Student: The target is bacterial 50S ribosomal protein L29: MEFTEDDLREAKRQIDSILHKLRETVKTLESKEHAERYRSQVTLTRRRIKAFEIANRLIEEKRQAVPD

The starting antibody Fv, with heavy (HC) and light (LC) chains each numbered sequentially, is: VH: QVQLVESGGGVVRPGRSLRLSCAASGFTGKVLFEDWVRQAPGKGLEWVAYINVKYGTTYYRDSVKGRFTISRDDSKNTLYLQMNSLRTEDTAVYYCARYEASDDYGSDDDSLKEVWGLGTTVTVSS VL: DIVMTQSPLSLSVTPGEPASISCRSSQSLINDDGYNILDWYLQKPGHSPQLLIYLASERDSGVPDRFSGSGSGTEYTLKISRVEAEDVGVYYCMQSNESSSTFGQGTKLEIK

The two are predicted to dock like this:
């Protein structure tokens, strides 16, 4: 499946919005007084952040390969 | 190589004290939580205490509260368990566990990691 | 404290066959956000414990997909779709929904 520059730019914009929300969630969970009760949620959220960061890197690599 | 190494175990009589250490090496992430978990001979796992590294908040199982103190020396990257007024039921292998987040985006594909030490043996007997 | 009860306490399995371990809690393990705060650990002979499953159903990094967790509230199950020799050890469920985390008694898995 071939993707246009517009497709890739929009995908990155949506992922960046998701990443912002996930990073704020981690910040909230880690700052709770009894944060140990949330360590598994932090694990899940941080793993999702990593997955989306990988996706963004792959999208950017593909954008660099797309002819005008 | 990440590694947690416990030390300070030994054989003592009831009522005495021991201080366990857990030295961390090879870690590149940010430590969030550390725990002590024990296992009596032939028995299952029993959580003992944890520390939230960011806030210094501590919590203990009821049977050790007031006798055990978890603490940390950030400059030595070392976790401690001060065990006072030891009882025979405190006899166990003591493990430390470390829960950390990686802030590096390079070759590490795990954004949060739980690592356990090999354990140190505490025997409390008359 | 929340009491965690595992069943069976011992399990002998032919390689390649499935295995199932149950864990029941004395109270609900669902937290304020709707997550089941229930983990599964494996302690292989001569080794320290290792995390397998967190949030009842999420596999830890590097855990084979033949391991799966399910359940909610007070009843949880760990399944191994096809047991392999390296799966030998003692399996523990653990709750961390209260300040005082508690483990089940353990389930020893052996190869027939």
């Amino acid at each position: 499946m071939e993707f246009t520059e517009d497709d890739l730019r929009e995908a990155k914009r949506q992922i960046d919005s998701i990443l912002h929300k996930l990073r704020e969630t981690v910040k909230t969970l880690e700052s709770k007084e009894h944060a140990e009760r949330y360590r598994s949620q932090v694990t899940l959220t941080r793993r999702r952040i990593k997955a989306f960061e990988i996706a963004n890197r792959l999208i950017e690599e593909k954008r660099q390969a797309v002819p005008d | 190589q990440v590694q947690l190494v416990e030390s300070g175990g030994g054989v003592v009589r009831p009522g005495r004290s021991l201080r366990l250490s857990c030295a961390a090496s090879g870690f590149t992430g940010k430590v969030l939580f550390e725990d002590w978990v024990r296992q009596a001979p032939g028995k299952g796992l029993e959580w003992v205490a944890y520390i939230n590294v960011k806030y210094g908040t501590t919590y203990y199982r009821d049977s050790v509260k007031g006798r055990f103190t978890i603490s940390r020396d950030d400059s030595k990257n070392t976790l401690y368990l001060q065990m006072n007024s030891l009882r025979t039921e405190d006899t166990a292998v003591y493990y430390c566990a470390r829960y950390e987040a990686s802030d590096d985006y390079g070759s590490d594909d795990d954004s949060l990691k739980e690592v356990w030490g090999l354990g140190t043996t505490v025997t409390v007997s008359s | 404290d929340i009491v965690m009860t595992q069943s069976p306490l011992s399990l002998s399995v032919t390689p390649g066959e499935p295995a199932s371990i149950s864990c029941r809690s004395s109270q609900s393990l669902i937290n304020d956000d709707g997550y089941n705060i229930l983990d599964w650990y494996l302690q292989k002979p001569g080794h320290s414990p290792q995390l397998l499953i967190y949030l009842a159903s999420e596999r830890d990094s590097g855990v084979p997909d033949r391991f799966s967790g399910s359940g909610s509230g007070t009843e949880y199950t760990l399944k191994i779709s096809r047991v392999e020799a390296e799966d030998v050890g003692v399996y523990y469920c653990m709750q961390s929904n209260e300040s005082s985390s508690t483990f089940g008694q353990g389930t020893k898995l052996e190869i027939k």

Tutor: All structures and binding outcomes here are computational estimates, not measurements.

Student: What happens with T to Y at HC position 57 plus N to Y at LC position 31?

Tutor: Predicted affinity is lower. Originally, HC T57 grazes target E33 and LC N31 hydrogen-bonds to target Q41. The new design has no reliable pose, so neither tyrosine can be singled out, and the start remains our template.

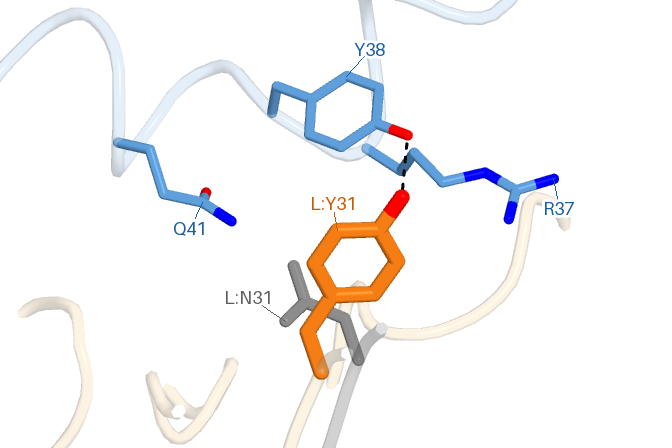
N (gray) to Y (orange) at LC position 31, with target R37, Y38 and Q41 in blue. Dashes in these pictures mark polar contacts in a single prediction; the text counts only contacts that most of the models share.

Student: And Y to L at LC position 35?

Tutor: Computed binding goes down. The tyrosine rests against target Q41. Leucine may not replace that broad ring, though there is no trustworthy pose to check.

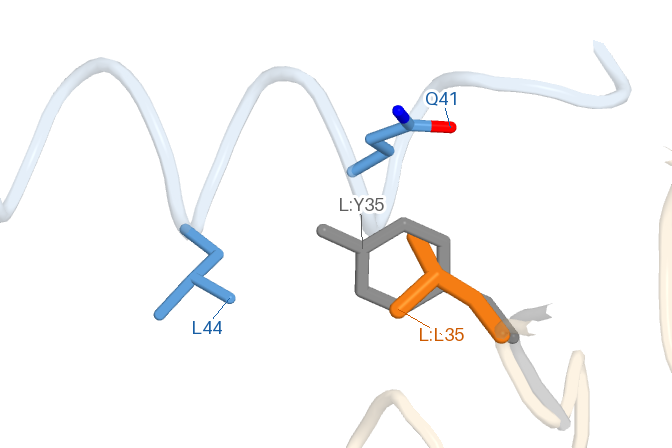
Y to L at LC position 35, with target Q41 and L44.

Student: What about S to D at LC position 61?

Tutor: The predicted effect is neutral, so serine stays. Either residue only brushes target R47. That arginine loses its salt bridge to LC D60 and gains a hydrogen bond to the LC R59 backbone, possibly an even trade.

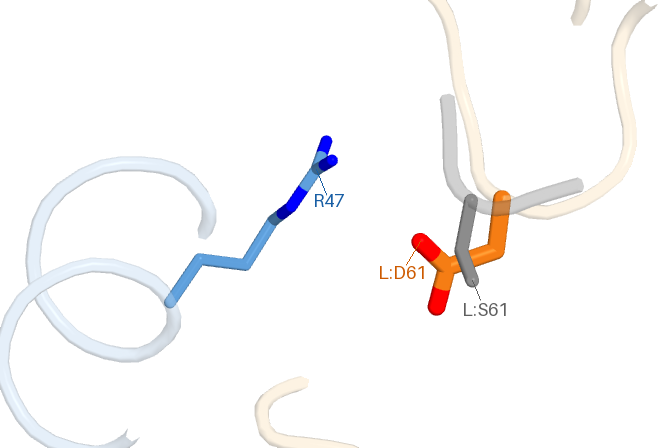
S to D at LC position 61, with target R47.

Student: Suppose the LC gets D to R at position 33 and Y to Q at position 54?

Tutor: The pair is predicted to destabilize the complex. In the template, LC D33 hydrogen-bonds to target Q41, while LC Y54, a framework residue, lies across target S40, T43, L44 and R47, hydrogen-bonding to the last. Without a dependable new pose, the cause stays unclear.

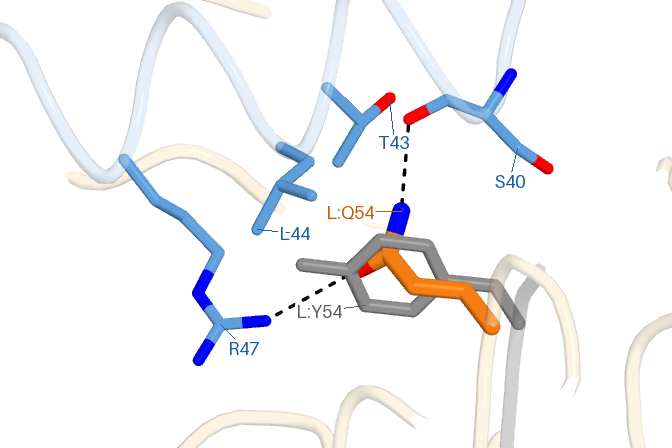
Y to Q at LC position 54, with target S40, T43, L44 and R47.

Student: And Y to I at LC position 54 alone?

Tutor: Computed binding is about level, and the template stands. Isoleucine keeps the contacts with target S40 and T43 but gives up L44 and R47, suggesting that the ring and hydroxyl are dispensable.

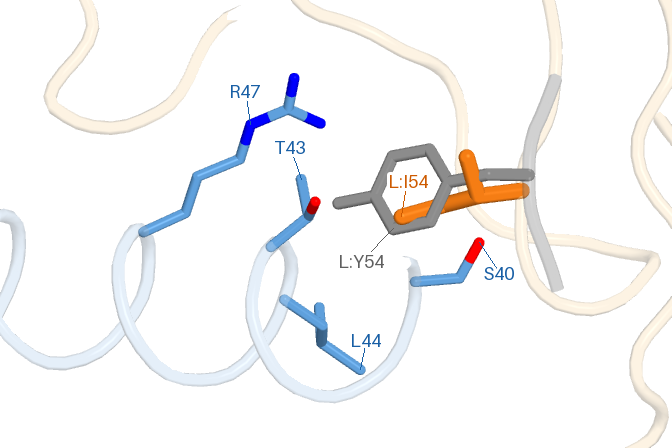
Y to I at LC position 54, with target S40, T43, L44 and R47.

Student: What does K to R at HC position 30 do?

Tutor: Predicted affinity is higher, and this design becomes the template. The CDR-H1 lysine has no stable target contact, whereas arginine forms a salt bridge with target E30. Its broad guanidinium group may pair well enough to outweigh the like charge of nearby target R46. HC Y59 also gains contact with target E36.

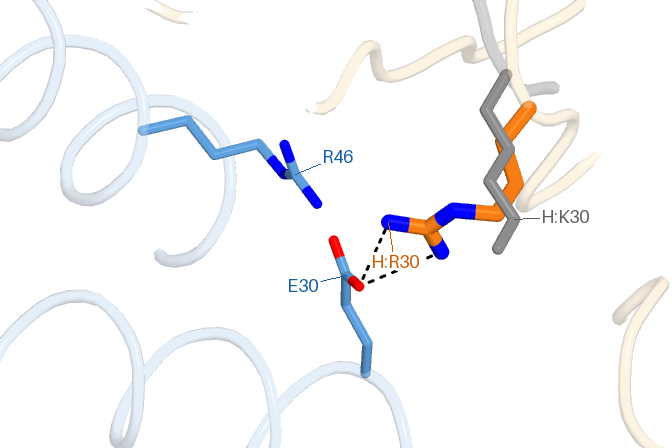
K to R at HC position 30, with target E30 and R46.

Student: How about K to N at HC position 54?

Tutor: Predicted affinity hardly moves, so lysine stays. Its hydrogen bond to target S31 gives way to a glancing contact with target E30, and some packing shifts elsewhere. That bond seems to contribute little.

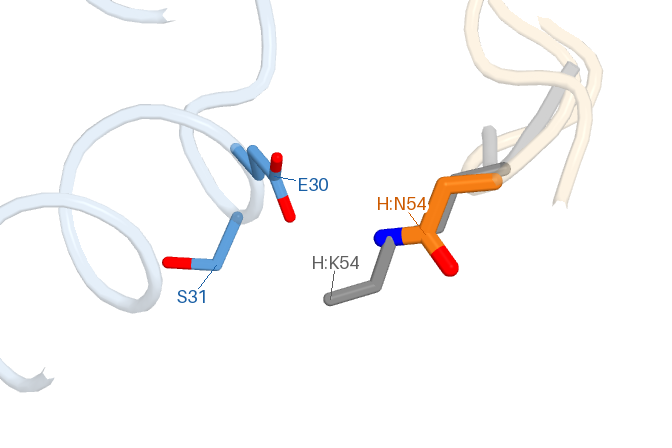
K to N at HC position 54, with target E30 and S31.

Student: And A to V at HC position 101?

Tutor: Computed binding goes up, and valine joins the template. Both residues sit in CDR-H3 against target R46. Valine's extra methyl groups may cover the arginine's aliphatic stem better, although HC Y59 loses contact with target E36, and HC L112 with R46.

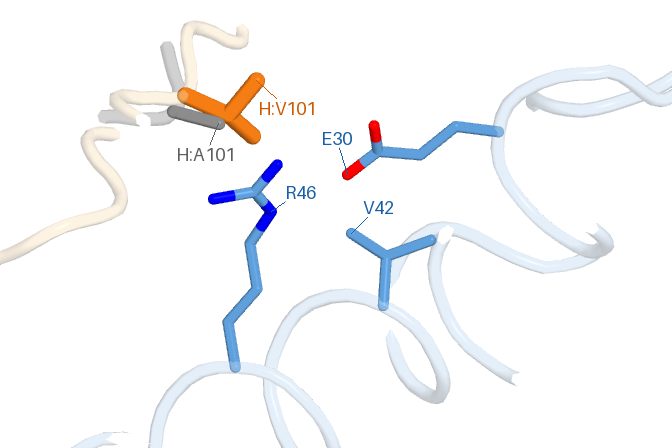
A to V at HC position 101, with target E30, V42 and R46.

Student: What comes of L to N at HC position 32 with Y to M at LC position 35?

Tutor: Predicted affinity is much lower. Leucine leans on target E30, which asparagine scarcely reaches. Methionine keeps target Q41 but loses the tyrosine's contact with L44. The HC R30 salt bridge also disappears, as do hydrogen bonds from HC N52 and Y55 to the target backbone. The grip around E30 seems to loosen, but either substitution could be responsible.

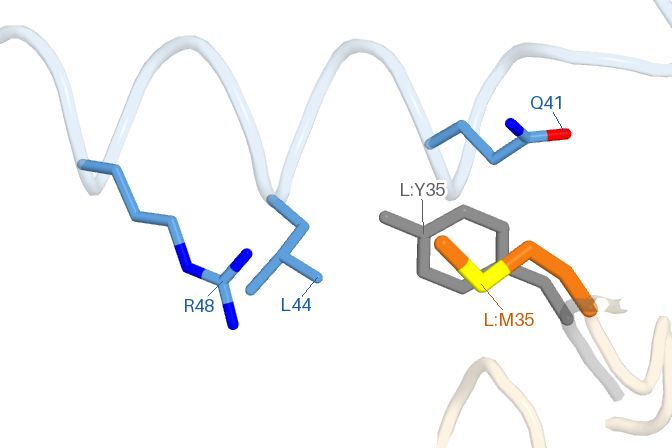
Y to M at LC position 35, with target Q41, L44 and R48.

Student: What if the HC gets D to N at position 35 and L to A at position 112?

Tutor: Together they are predicted to stabilize the complex, and both carry forward. HC position 35 trades a salt bridge with target R39 for a hydrogen bond to target E36, while HC E114 takes over pairing with R39. The smaller alanine keeps target T43 and releases V42. This rearrangement may fit the helix better, but neither substitution earns the credit alone.

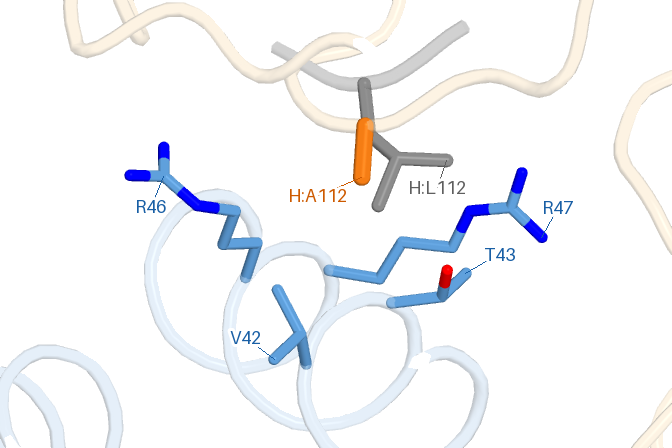
L to A at HC position 112, with target V42, T43, R46 and R47.

Student: And Y to F at HC position 50?

Tutor: The predicted effect is positive, making this the template. The CDR-H2 tyrosine hydrogen-bonds to the backbone of target E33 and A35 and touches H34 and E36. Phenylalanine keeps only E36. Meanwhile, HC N52 switches its hydrogen bond from target E33 to E36, HC Y59 gains one to target H34, and HC N35 and T57 lose theirs. Removing the hydroxyl may let the neighbors settle more favorably.

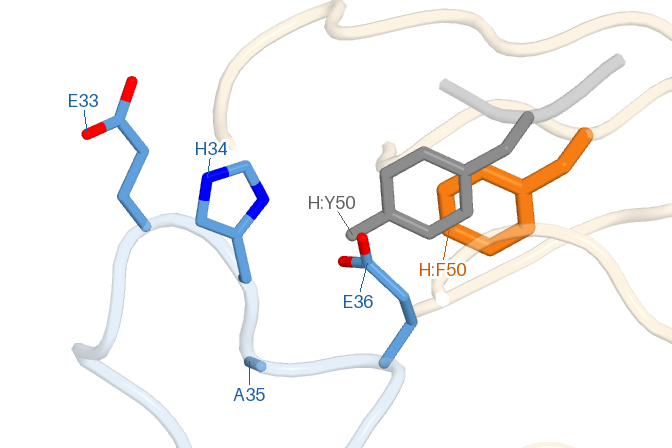
Y to F at HC position 50, with target E33, H34, A35 and E36.

Student: How does Y to R at HC position 55 fare?

Tutor: Computed binding is essentially unchanged. Like tyrosine, arginine hydrogen-bonds to the target S31 backbone and lies against target E33, with no new salt bridge. HC N52 loses its bond to target E36.

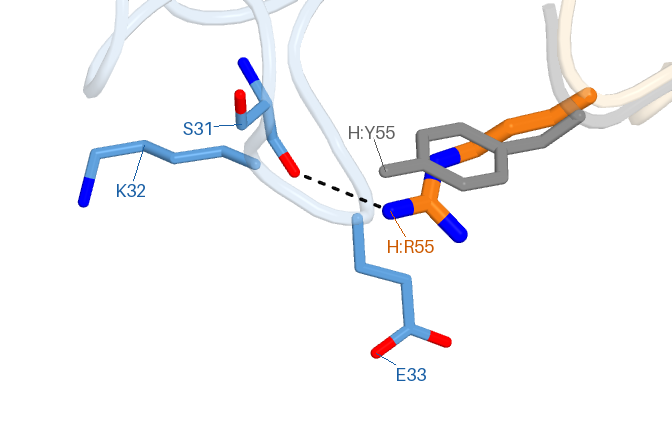
Y to R at HC position 55, with target S31, K32 and E33.

Student: And Y to L at that position?

Tutor: The predicted effect is again neutral, so tyrosine remains. Leucine still touches target E33, but both the S31 bond and the HC N52 bond vanish. Covering this target loop may be enough.

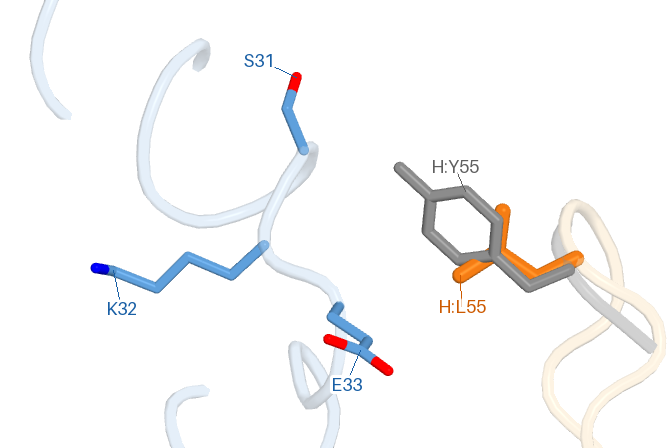
Y to L at HC position 55, with target S31, K32 and E33.

Student: What about F to Y at HC position 50 with S to L at LC position 99?

Tutor: Computed binding goes down. Tyrosine restores its earlier backbone bonds, while leucine, in CDR-L3, exchanges serine's hydrogen bonds to target E36 and R37 for contact with H34. Tyrosine already compares unfavorably with phenylalanine, so leucine's share is uncertain.

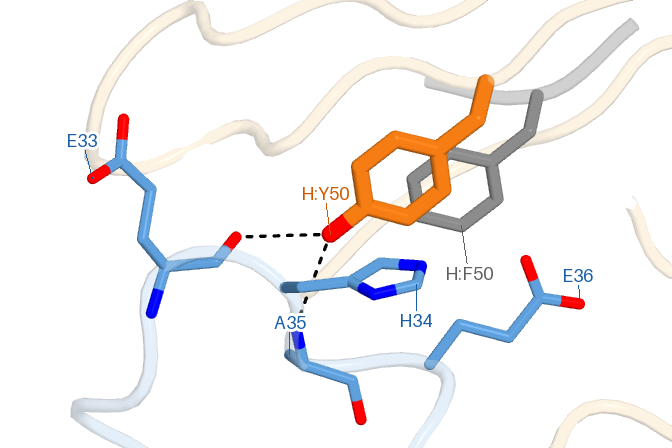
F to Y at HC position 50, with target E33, H34, A35 and E36.

Student: And V to A at HC position 101 with D to S at HC position 110?

Tutor: The predicted effect is negative. Alanine still meets target R46, but position 110 swaps a salt bridge with target R47 for a backbone hydrogen bond to R46. HC Y105 comes away from target R46 and K50, and HC D109 loses its backbone bond to K50. CDR-H3 appears less well seated, though losing valine could itself explain the drop.

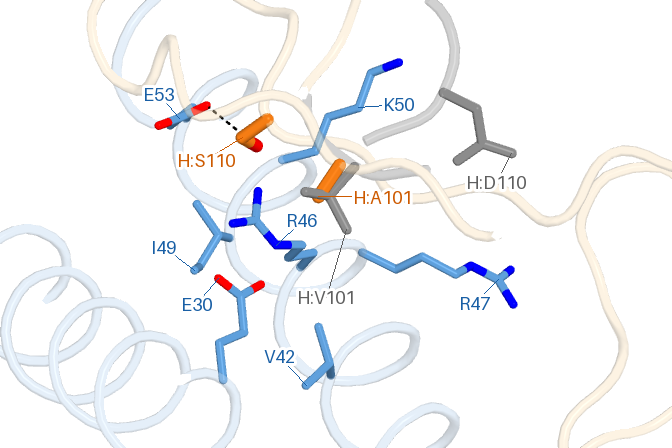
V to A at HC position 101 and D to S at HC position 110, with target residues including R46, R47 and K50.

Student: Which design ranks highest overall?

Tutor: The one carrying HC R30, N35, F50, V101 and A112, with predicted affinity far higher than the start's: VH: QVQLVESGGGVVRPGRSLRLSCAASGFTGRVLFENWVRQAPGKGLEWVAFINVKYGTTYYRDSVKGRFTISRDDSKNTLYLQMNSLRTEDTAVYYCARYEVSDDYGSDDDSAKEVWGLGTTVTVSS VL: DIVMTQSPLSLSVTPGEPASISCRSSQSLINDDGYNILDWYLQKPGHSPQLLIYLASERDSGVPDRFSGSGSGTEYTLKISRVEAEDVGVYYCMQSNESSSTFGQGTKLEIK

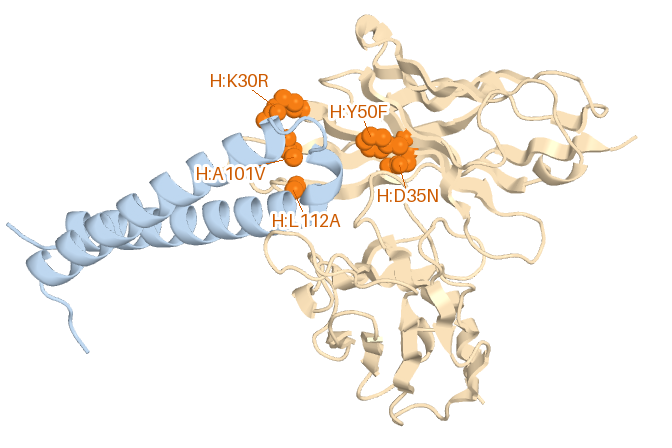
The final complex, with the target pale blue, the binder pale orange and substituted side chains as orange spheres.

Student: So what does this target want from a binder?

Tutor: On the HC, the predictions favor arginine at 30 to pair with target E30, valine at 101 against target R46, and a ring without a hydroxyl at 50 beside target E36. They also favor HC N35 and A112 together, with target R39 still finding an acidic partner. LC Y35 is worth keeping against target Q41.

Evidence from paired substitutions, which is less certain, supports hydrophobic HC L32, acidic HC D110 facing target R47, and small hydrogen-bonding residues at LC 31, 33 and 99. HC 54 and 55 and LC 61 tolerate the substitutions tried, and LC 54 accepts isoleucine. Above all, the predictions argue against making HC 32 polar while also removing the ring at LC 35.